Tuning a minibinder against a Nitrosomonas protein

The target is the beta-lactamase hydrolase-like protein phosphatase-like domain-containing protein from Nitrosomonas.

Target sequence: MFFARTIITLLVLSSTSLVFAKDQVPYATQVNDLMRYYRVTPQIATSGALTHDSIQELVKHSFNTVIDLRIESEGTPNERKAVEAAGMTYINIPVTNDGVNESQLIAFKRVLEQASPPFLVHCATGNRAGAMWTAYRLKEGISPEIAFKEGRAAGMSVGMEEKIKKYWCAKIEGGC

Starting binder sequence: MSEENKIKVKFSEEDIKYYRDVTQLVKLYPESEEEEKLYKEMAEDLKLIEKGELELKSEKEAEEIREELREISDKYDEKY

Here is the predicted structure of the unmutated complex.
């Protein structure tokens, strides 16, 4: 009877190891062909523009959902086709360099809740991806110091940071 | 000869990745013949940088390259 518990314990340890290894996005040192790649959480990474080789790198690292923040003139129809052909989900939330508005943030939050992780969130330069991440973190109640630090690390420019502060700091409890 | 008083400047892995990323932006978003020419020049220099074979007159020239990369990157950030 007591030896049967030892066998069950060994099986649980094996299962636990497989689950943890399976579910995380890579660190920047573990990827190639992903422009301005940054790991914002174990389940979410950001980058600049994707290429054919970038899409293969995402598949290699078991990404499930690509959130493209570019506008249509930047090549979104061709990317949708390529991402879906690779077996991933493609969602487009168009964002310009004017900043992130409330409807875009609502759409972003909905995708994170309803689509399958891991997520890659990208634009051309990483600027809009960092901006979206910052707005999301502010709205989730993360301190402005941390939210903006994360956004800058993801590629948000100084000019974009000013736009995010102007719009979003007035809309969160406590301000910035 | 004065042209042969060059040093091989080694860029950090972080600098090389930054150079590679900016070069790819220029490749993917060319808006003029000047930017297409700029891409070709950057791509050739990047090959040398990745091999540790880029020869410059000084570390000051390496810093000028870093500044030029920042200016190019900022231009794309203003638009995209």
């Amino acid at each position: 009877m007591f030896f049967a518990r030892t066998i069950i314990t060994l099986l649980v340890l094996s299962s636990t190891s497989l689950v943890f290894a399976k579910d995380q996005v890579p660190y920047a040192t573990q990827v190639n062909d992903l422009m301005r790649y940054y790991r914002v959480t174990p389940q979410i990474a950001t980058s600049g523009a994707l290429t054919h080789d970038s899409i293969q790198e995402l598949v290699k690292h078991s990404f499930n959902t690509v959130i493209d923040l570019r506008i249509e003139s930047e090549g979104t129809p061709n990317e949708r086709k390529a991402v879906e052909a690779a077996g991933m989900t493609y969602i487009n939330i168009p964002v310009t360099n004017d900043g992130v508005n409330e409807s875009q943030l609502i759409a972003f939050k909905r995708v994170l809740e309803q689509a399958s992780p891991p997520f890659l969130v990208h634009c051309a330069t990483g600027n809009r991806a960092g901006a979206m991440w910052t707005a999301y973190r502010l709205k989730e109640g993360i301190s402005p110091e941390i939210a903006f630090k994360e956004g800058r690390a993801a590629g948000m420019s100084v000019g974009m940071e000013e736009k995010i502060k102007k719009y979003w700091c007035a809309k969160i409890e406590g301000g910035c | 000869m004065s042209e042969e008083n060059k040093i091989k400047v080694k860029f950090s892995e972080e600098d090389i990745k930054y150079y590679r990323d900016v070069t790819q932006l220029v490749k993917l978003y060319p808006e003029s013949e000047e930017e297409e020419k700029l891409y070709k020049e950057m791509a050739e220099d990047l090959k040398l940088i990745e091999k540790g074979e880029l020869e410059l007159k000084s570390e000051k020239e390496a810093e000028e390259i870093r500044e030029e990369l920042r200016e190019i990157s900022d231009k794309y950030d203003e638009k995209y």

Every structure here is a computed model, and every binding outcome is a prediction rather than a measurement.

Step 1. In the starting design, our first baseline, Asp21 touches target Met35 and hydrogen-bonds to the backbone of target Arg36. Binder Tyr76 grazes target Thr125, and binder Tyr80 meets target Glu74, Ala124 and Arg128. How do D21M, Y76I and Y80E together look for binding?

Prediction: Poor; binding deteriorates sharply. The binder finds no reliable placement, and no single mutation can be blamed. The baseline stays.

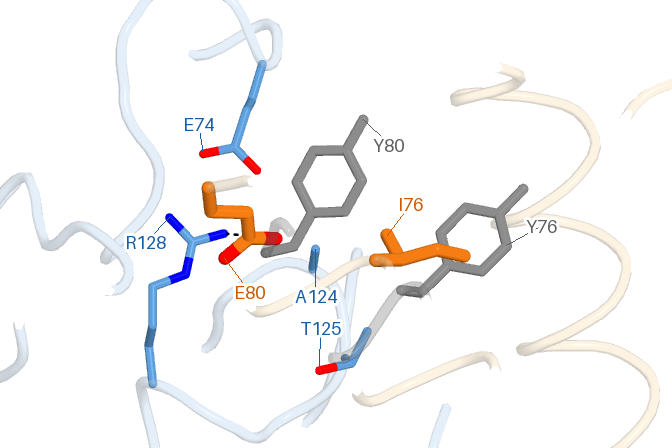
Y80E and Y76I near target Glu74, Ala124, Thr125 and Arg128, with old side chains gray, new ones orange and target residues blue. Only one of the repeated predictions is pictured each time, with dashes for its possible hydrogen bonds; the text follows the consensus of the predictions, so the two can differ.

Step 2. Binder Asp77, on helix 3, forms a salt bridge with target Arg36 and contacts target Thr125, Asn127 and Ser157. Binder Tyr80 lies against target Glu74 and Ala124, while the binder's loop residue Pro30 has no lasting contact. True or false: P30K, D77S and Y80M together would boost affinity.

Prediction: True, affinity goes up, and this becomes the baseline. In a shifted pose, Ser77 hydrogen-bonds to target Arg36 and, through backbone bonds, to Thr125 and Asn127. Met80 nestles among target Ile71, Glu74, Thr96, Asn97 and Arg128. A small serine and a flexible methionine may fit more easily, but the three mutations' effects cannot be separated here.

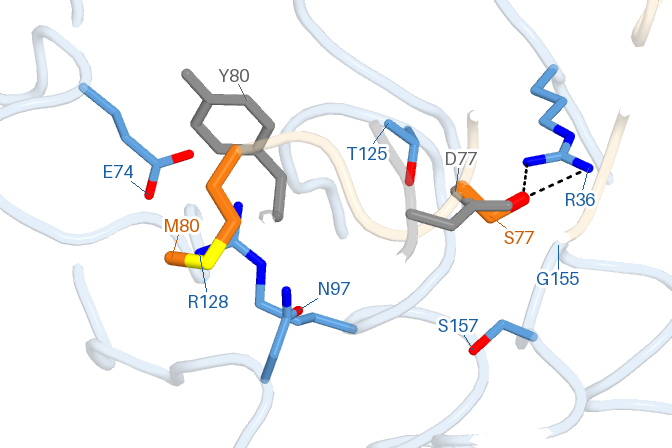
Y80M and D77S near target Arg36, Glu74, Asn97, Thr125 and Arg128.

Step 3. Binder Lys75, on helix 3, has no regular partner on the target. If the K75F variant were made, would it lose grip?

Prediction: No, its grip would tighten, and K75F joins the baseline. Phe75 has no regular partner either, but the binder resettles: its Arg70 reaches target Val158, its Asp74 moves its packing from target Val158 to Ser157, and its Ser77 trades bonds to target Arg36 and Thr125 for a backbone bond to Asn97. The benefit is probably indirect.

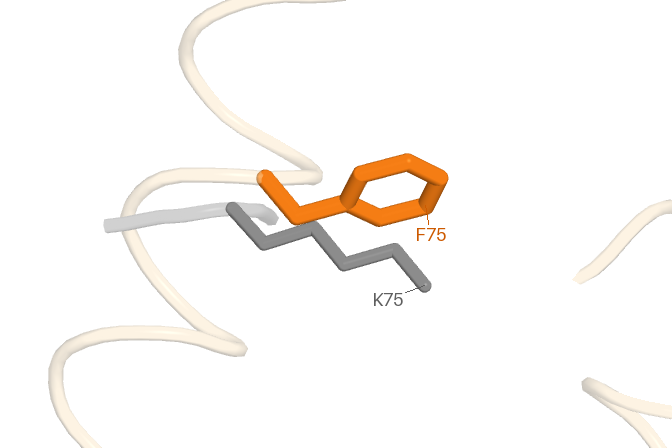
K75F, with no target residue close enough to draw.

Step 4. Binder Tyr19, on helix 1, makes no sustained target contact. Does the Y19F variant bind more tightly than the baseline?

Prediction: No, less tightly, so Tyr19 stays. Removing the hydroxyl shifts the pose without giving Phe19 a partner. The contacts do not explain the loss.

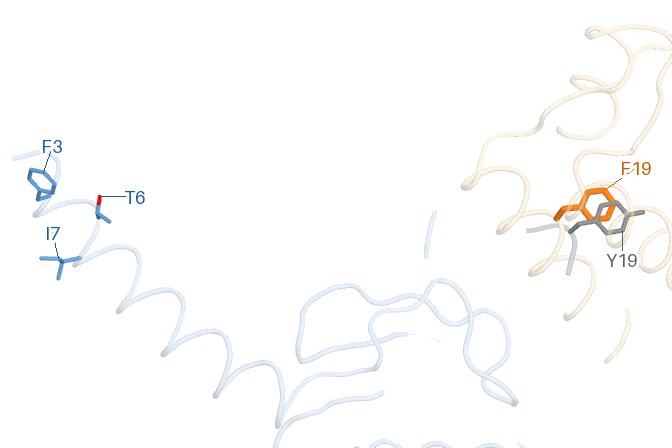
Y19F near target Phe3, Thr6 and Ile7.

Step 5. Binder Met80 now rests on target Ala124, while binder Tyr19 and Leu48 lack stable target contacts. How does combining Y19F, L48E and M80F look for binding?

Prediction: Poor; binding deteriorates greatly, and the set is dropped. Phe80 presses against target Ala124 and Thr125 and bonds backbone to backbone with target Asn97. However, binder Arg70 leaves target Val158, and binder Ser77 loses its bond to target Asn97. A charge replacing leucine might disturb helix 2, though that mutation is not tested alone.

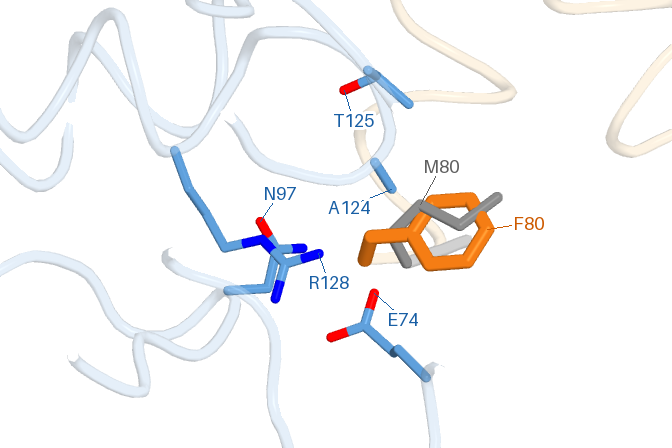
M80F near target Glu74, Asn97, Ala124, Thr125 and Arg128.

Step 6. Binder Lys17, on helix 1, touches target Ala28 and hydrogen-bonds to the backbone of target Tyr37. Binder Lys47 and Leu54 have no consistent target contacts. True or false: K17R, K47E and L54I together would raise affinity.

Prediction: False; affinity falls steeply, and none is kept. Arg17 bonds to target Gln30 instead, while binder Tyr29 and Arg70 lose their packing on target Thr125 and Val158, respectively. The longer arginine may pull the binder out of position, but the other mutations could contribute.

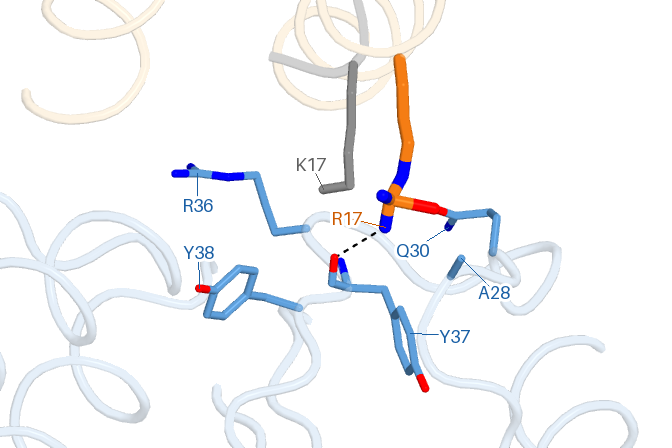
K17R near target Ala28, Gln30, Arg36, Tyr37 and Tyr38.

Step 7. Binder Ile72, on helix 3, does not steadily touch the target. Would an I72F variant lose grip?

Prediction: Yes, its grip would loosen greatly, so Ile72 remains. Phe72 gains no partner. Binder Ser77 and Glu78 pick up contacts, but binder Tyr29 parts from target Ala124, and binder Arg70 from target Val158. The bulky ring may alter how the helices pack together.

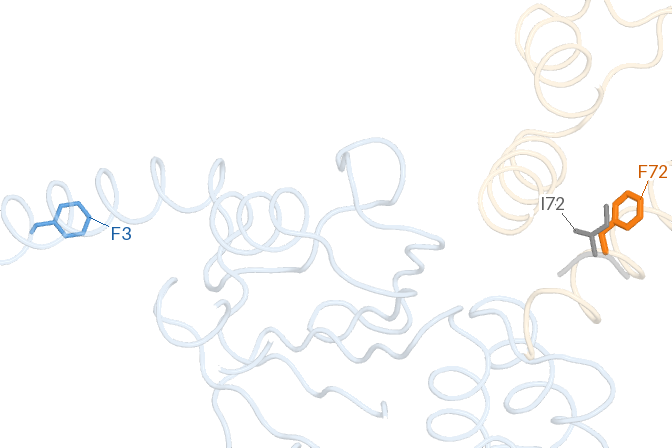
I72F near target Phe3.

Step 8. Binder Asp45, on helix 2, has no lasting target contact. Does the D45E variant bind more tightly than the baseline?

Prediction: No, less tightly, and it is set aside. Glu45 keeps the charge and likewise finds no partner, while binder Lys17 slips off target Ala28. Any effect of the extra length seems indirect.

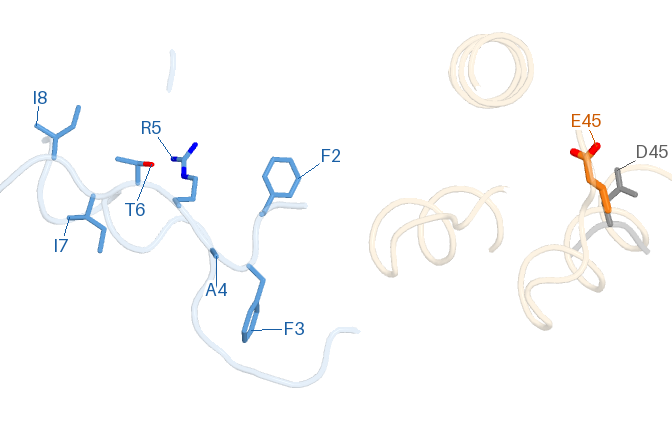
D45E near target residues Phe2 through Ile8.

Step 9. Binder Leu56 sits in a loop without a regular target partner. How does L56W look for binding?

Prediction: Poor; binding weakens, and the baseline holds. The pose moves, but the larger Trp56 forms no stable contact, leaving the cause unclear.

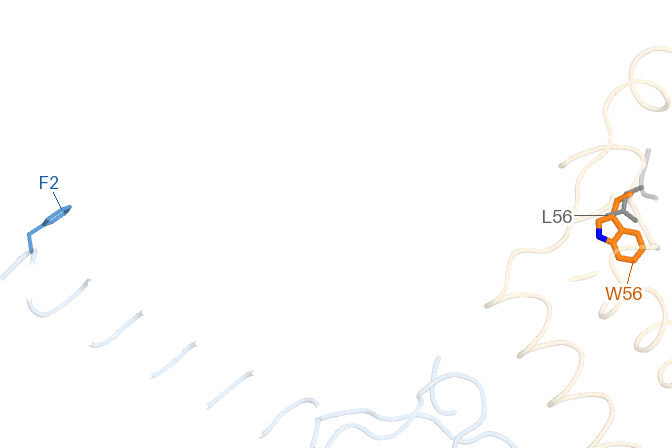
L56W near target Phe2.

Step 10. Binder Tyr76, on helix 3, only brushes target Thr125. True or false: Y76D would boost affinity.

Prediction: False; affinity drops sharply, so Tyr76 is retained. No dependable bound arrangement emerges. The ring may support the binder's own packing, which a short, charged aspartate could not do. The loss in step 1, which includes Y76I, is consistent with this.

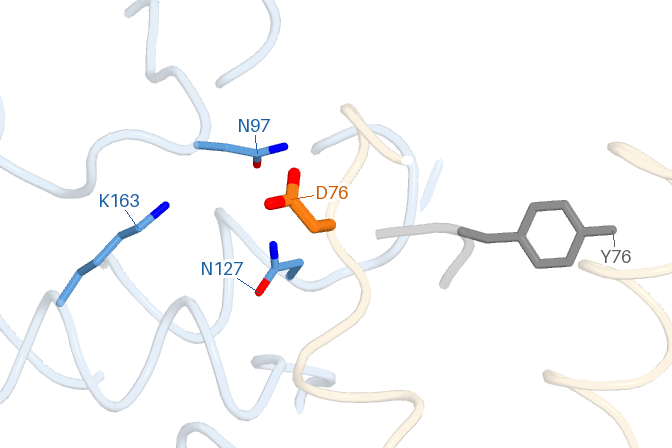
Y76D overlaid on the baseline pose, near target Asn97, Asn127 and Lys163.

Step 11. Binder Arg70, on helix 3, leans on target Val158, while binder Glu41 and Glu55 lack sustained target contacts. Would a variant with E41R, E55A and R70K lose grip?

Prediction: Yes, its grip would loosen a great deal, and all three are discarded. Lys70 only skims target Val158, and Arg41 and Ala55 gain no partners. Arginine's broad tip may cover the valine better, although the two charge changes could also matter.

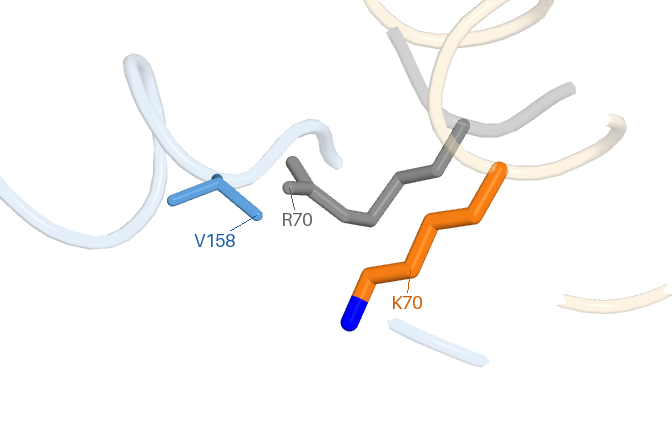
R70K near target Val158.

Step 12. Binder Leu25, on helix 1, sits against target Met35 and Thr125. Does the L25I variant bind more tightly than the baseline?

Prediction: Yes, more tightly, and L25I is carried forward. Ile25 keeps both contacts and adds target Arg36 as the pose adjusts. Isoleucine branches closer to the backbone, which may fit this patch better while keeping it covered by a nonpolar group.

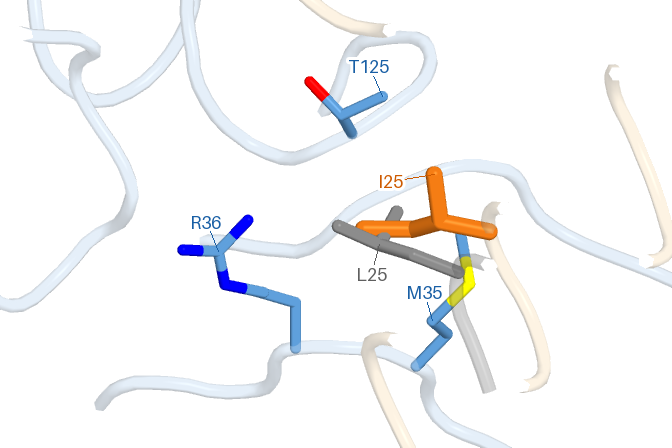
L25I near target Met35, Arg36 and Thr125.

Step 13. Binder Ser77 now hydrogen-bonds to target Thr125, has a backbone bond to target Asn97 and touches target Asn127. How does the reversal S77D look for binding?

Prediction: Poor; binding deteriorates severely, so serine stays. Asp77 keeps those contacts, but binder Tyr29 loses its bond to target Ala124 and its packing on target Thr125, and binder Asp74 leaves target Ser157. Accommodating a larger, charged group appears to cost contacts elsewhere.

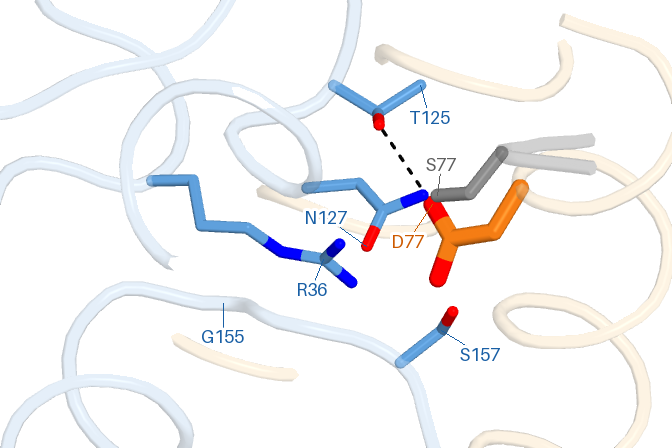
S77D near target Arg36, Thr125, Asn127, Gly155 and Ser157.

Step 14. Binder Asp21, on helix 1, rests against target Arg36 and hydrogen-bonds to its backbone. True or false: D21L would increase affinity.

Prediction: False; affinity plunges, and Asp21 is kept. The variant has no convincing placement. Leucine's side chain cannot accept a hydrogen bond, and the methionine in step 1 does so poorly, suggesting that this polar link anchors the helix.

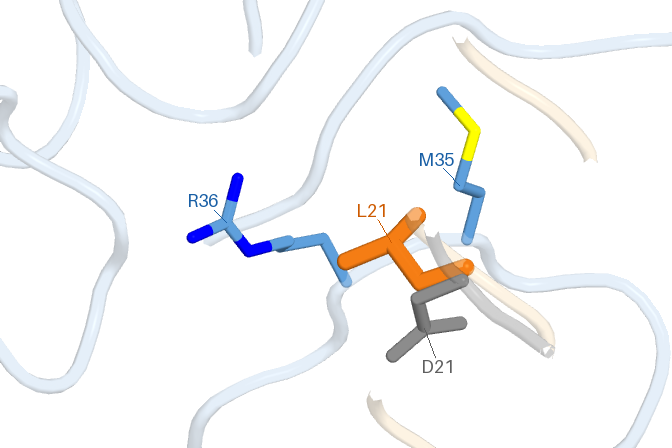
D21L overlaid on the baseline pose, near target Met35 and Arg36.

Step 15. Binder Lys17 now only grazes target Ala28, Arg36 and Tyr37. If the K17L variant were made, would it lose grip?

Prediction: Yes, its grip would loosen, so Lys17 stays. In a shifted pose, Leu17 just brushes target Gln30. Lysine may suit this spot better than leucine or arginine, but such faint contacts explain little.

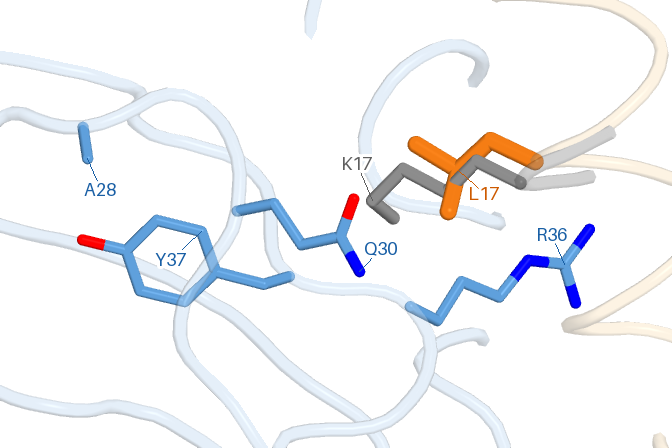
K17L near target Ala28, Gln30, Arg36 and Tyr37.

The best design overall carries L25I, P30K, K75F, D77S and Y80M. It is predicted to bind far better than the start, through a confidently modeled interface.

Final sequence: MSEENKIKVKFSEEDIKYYRDVTQIVKLYKESEEEEKLYKEMAEDLKLIEKGELELKSEKEAEEIREELREISDFYSEKM

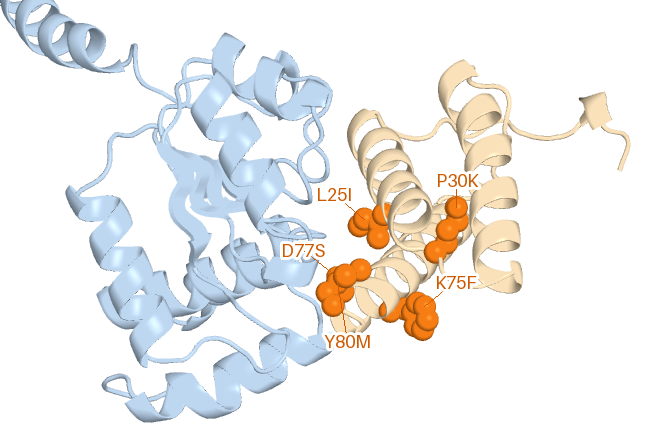
The final complex, with the target pale blue, the binder pale orange and side chains that differ from the start as orange spheres.

Against this target, the predictions favor an interface carried by binder helices 1 and 3. On helix 1, they favor a hydrogen-bond acceptor, Asp21, facing the backbone of target Arg36, with binder Gln24 and the nonpolar Ile25 and Leu28 covering target Met35. Binder Tyr29 supplies a ring against target Ala124 and Thr125, plus a hydrogen bond to that alanine's backbone.

On helix 3, they favor the long Arg70 over target Val158, Asp74 beside target Ser157 and Val158, and small polar side chains: Ser73 for target Arg36 and Ser77 for target Thr125. Binder Ser77 and Glu78 add backbone bonds to target Asn97, and the flexible Met80 at the binder's end touches target Ala124. Aromatic residues at binder positions 75 and 76 are preferred despite little direct contact.

The predictions argue most clearly against a nonpolar residue at binder position 21, aspartate at 76 or 77, and phenylalanine at 72. Even conservative mutations at positions without steady target contact, such as Y19F and D45E, are expected to weaken binding.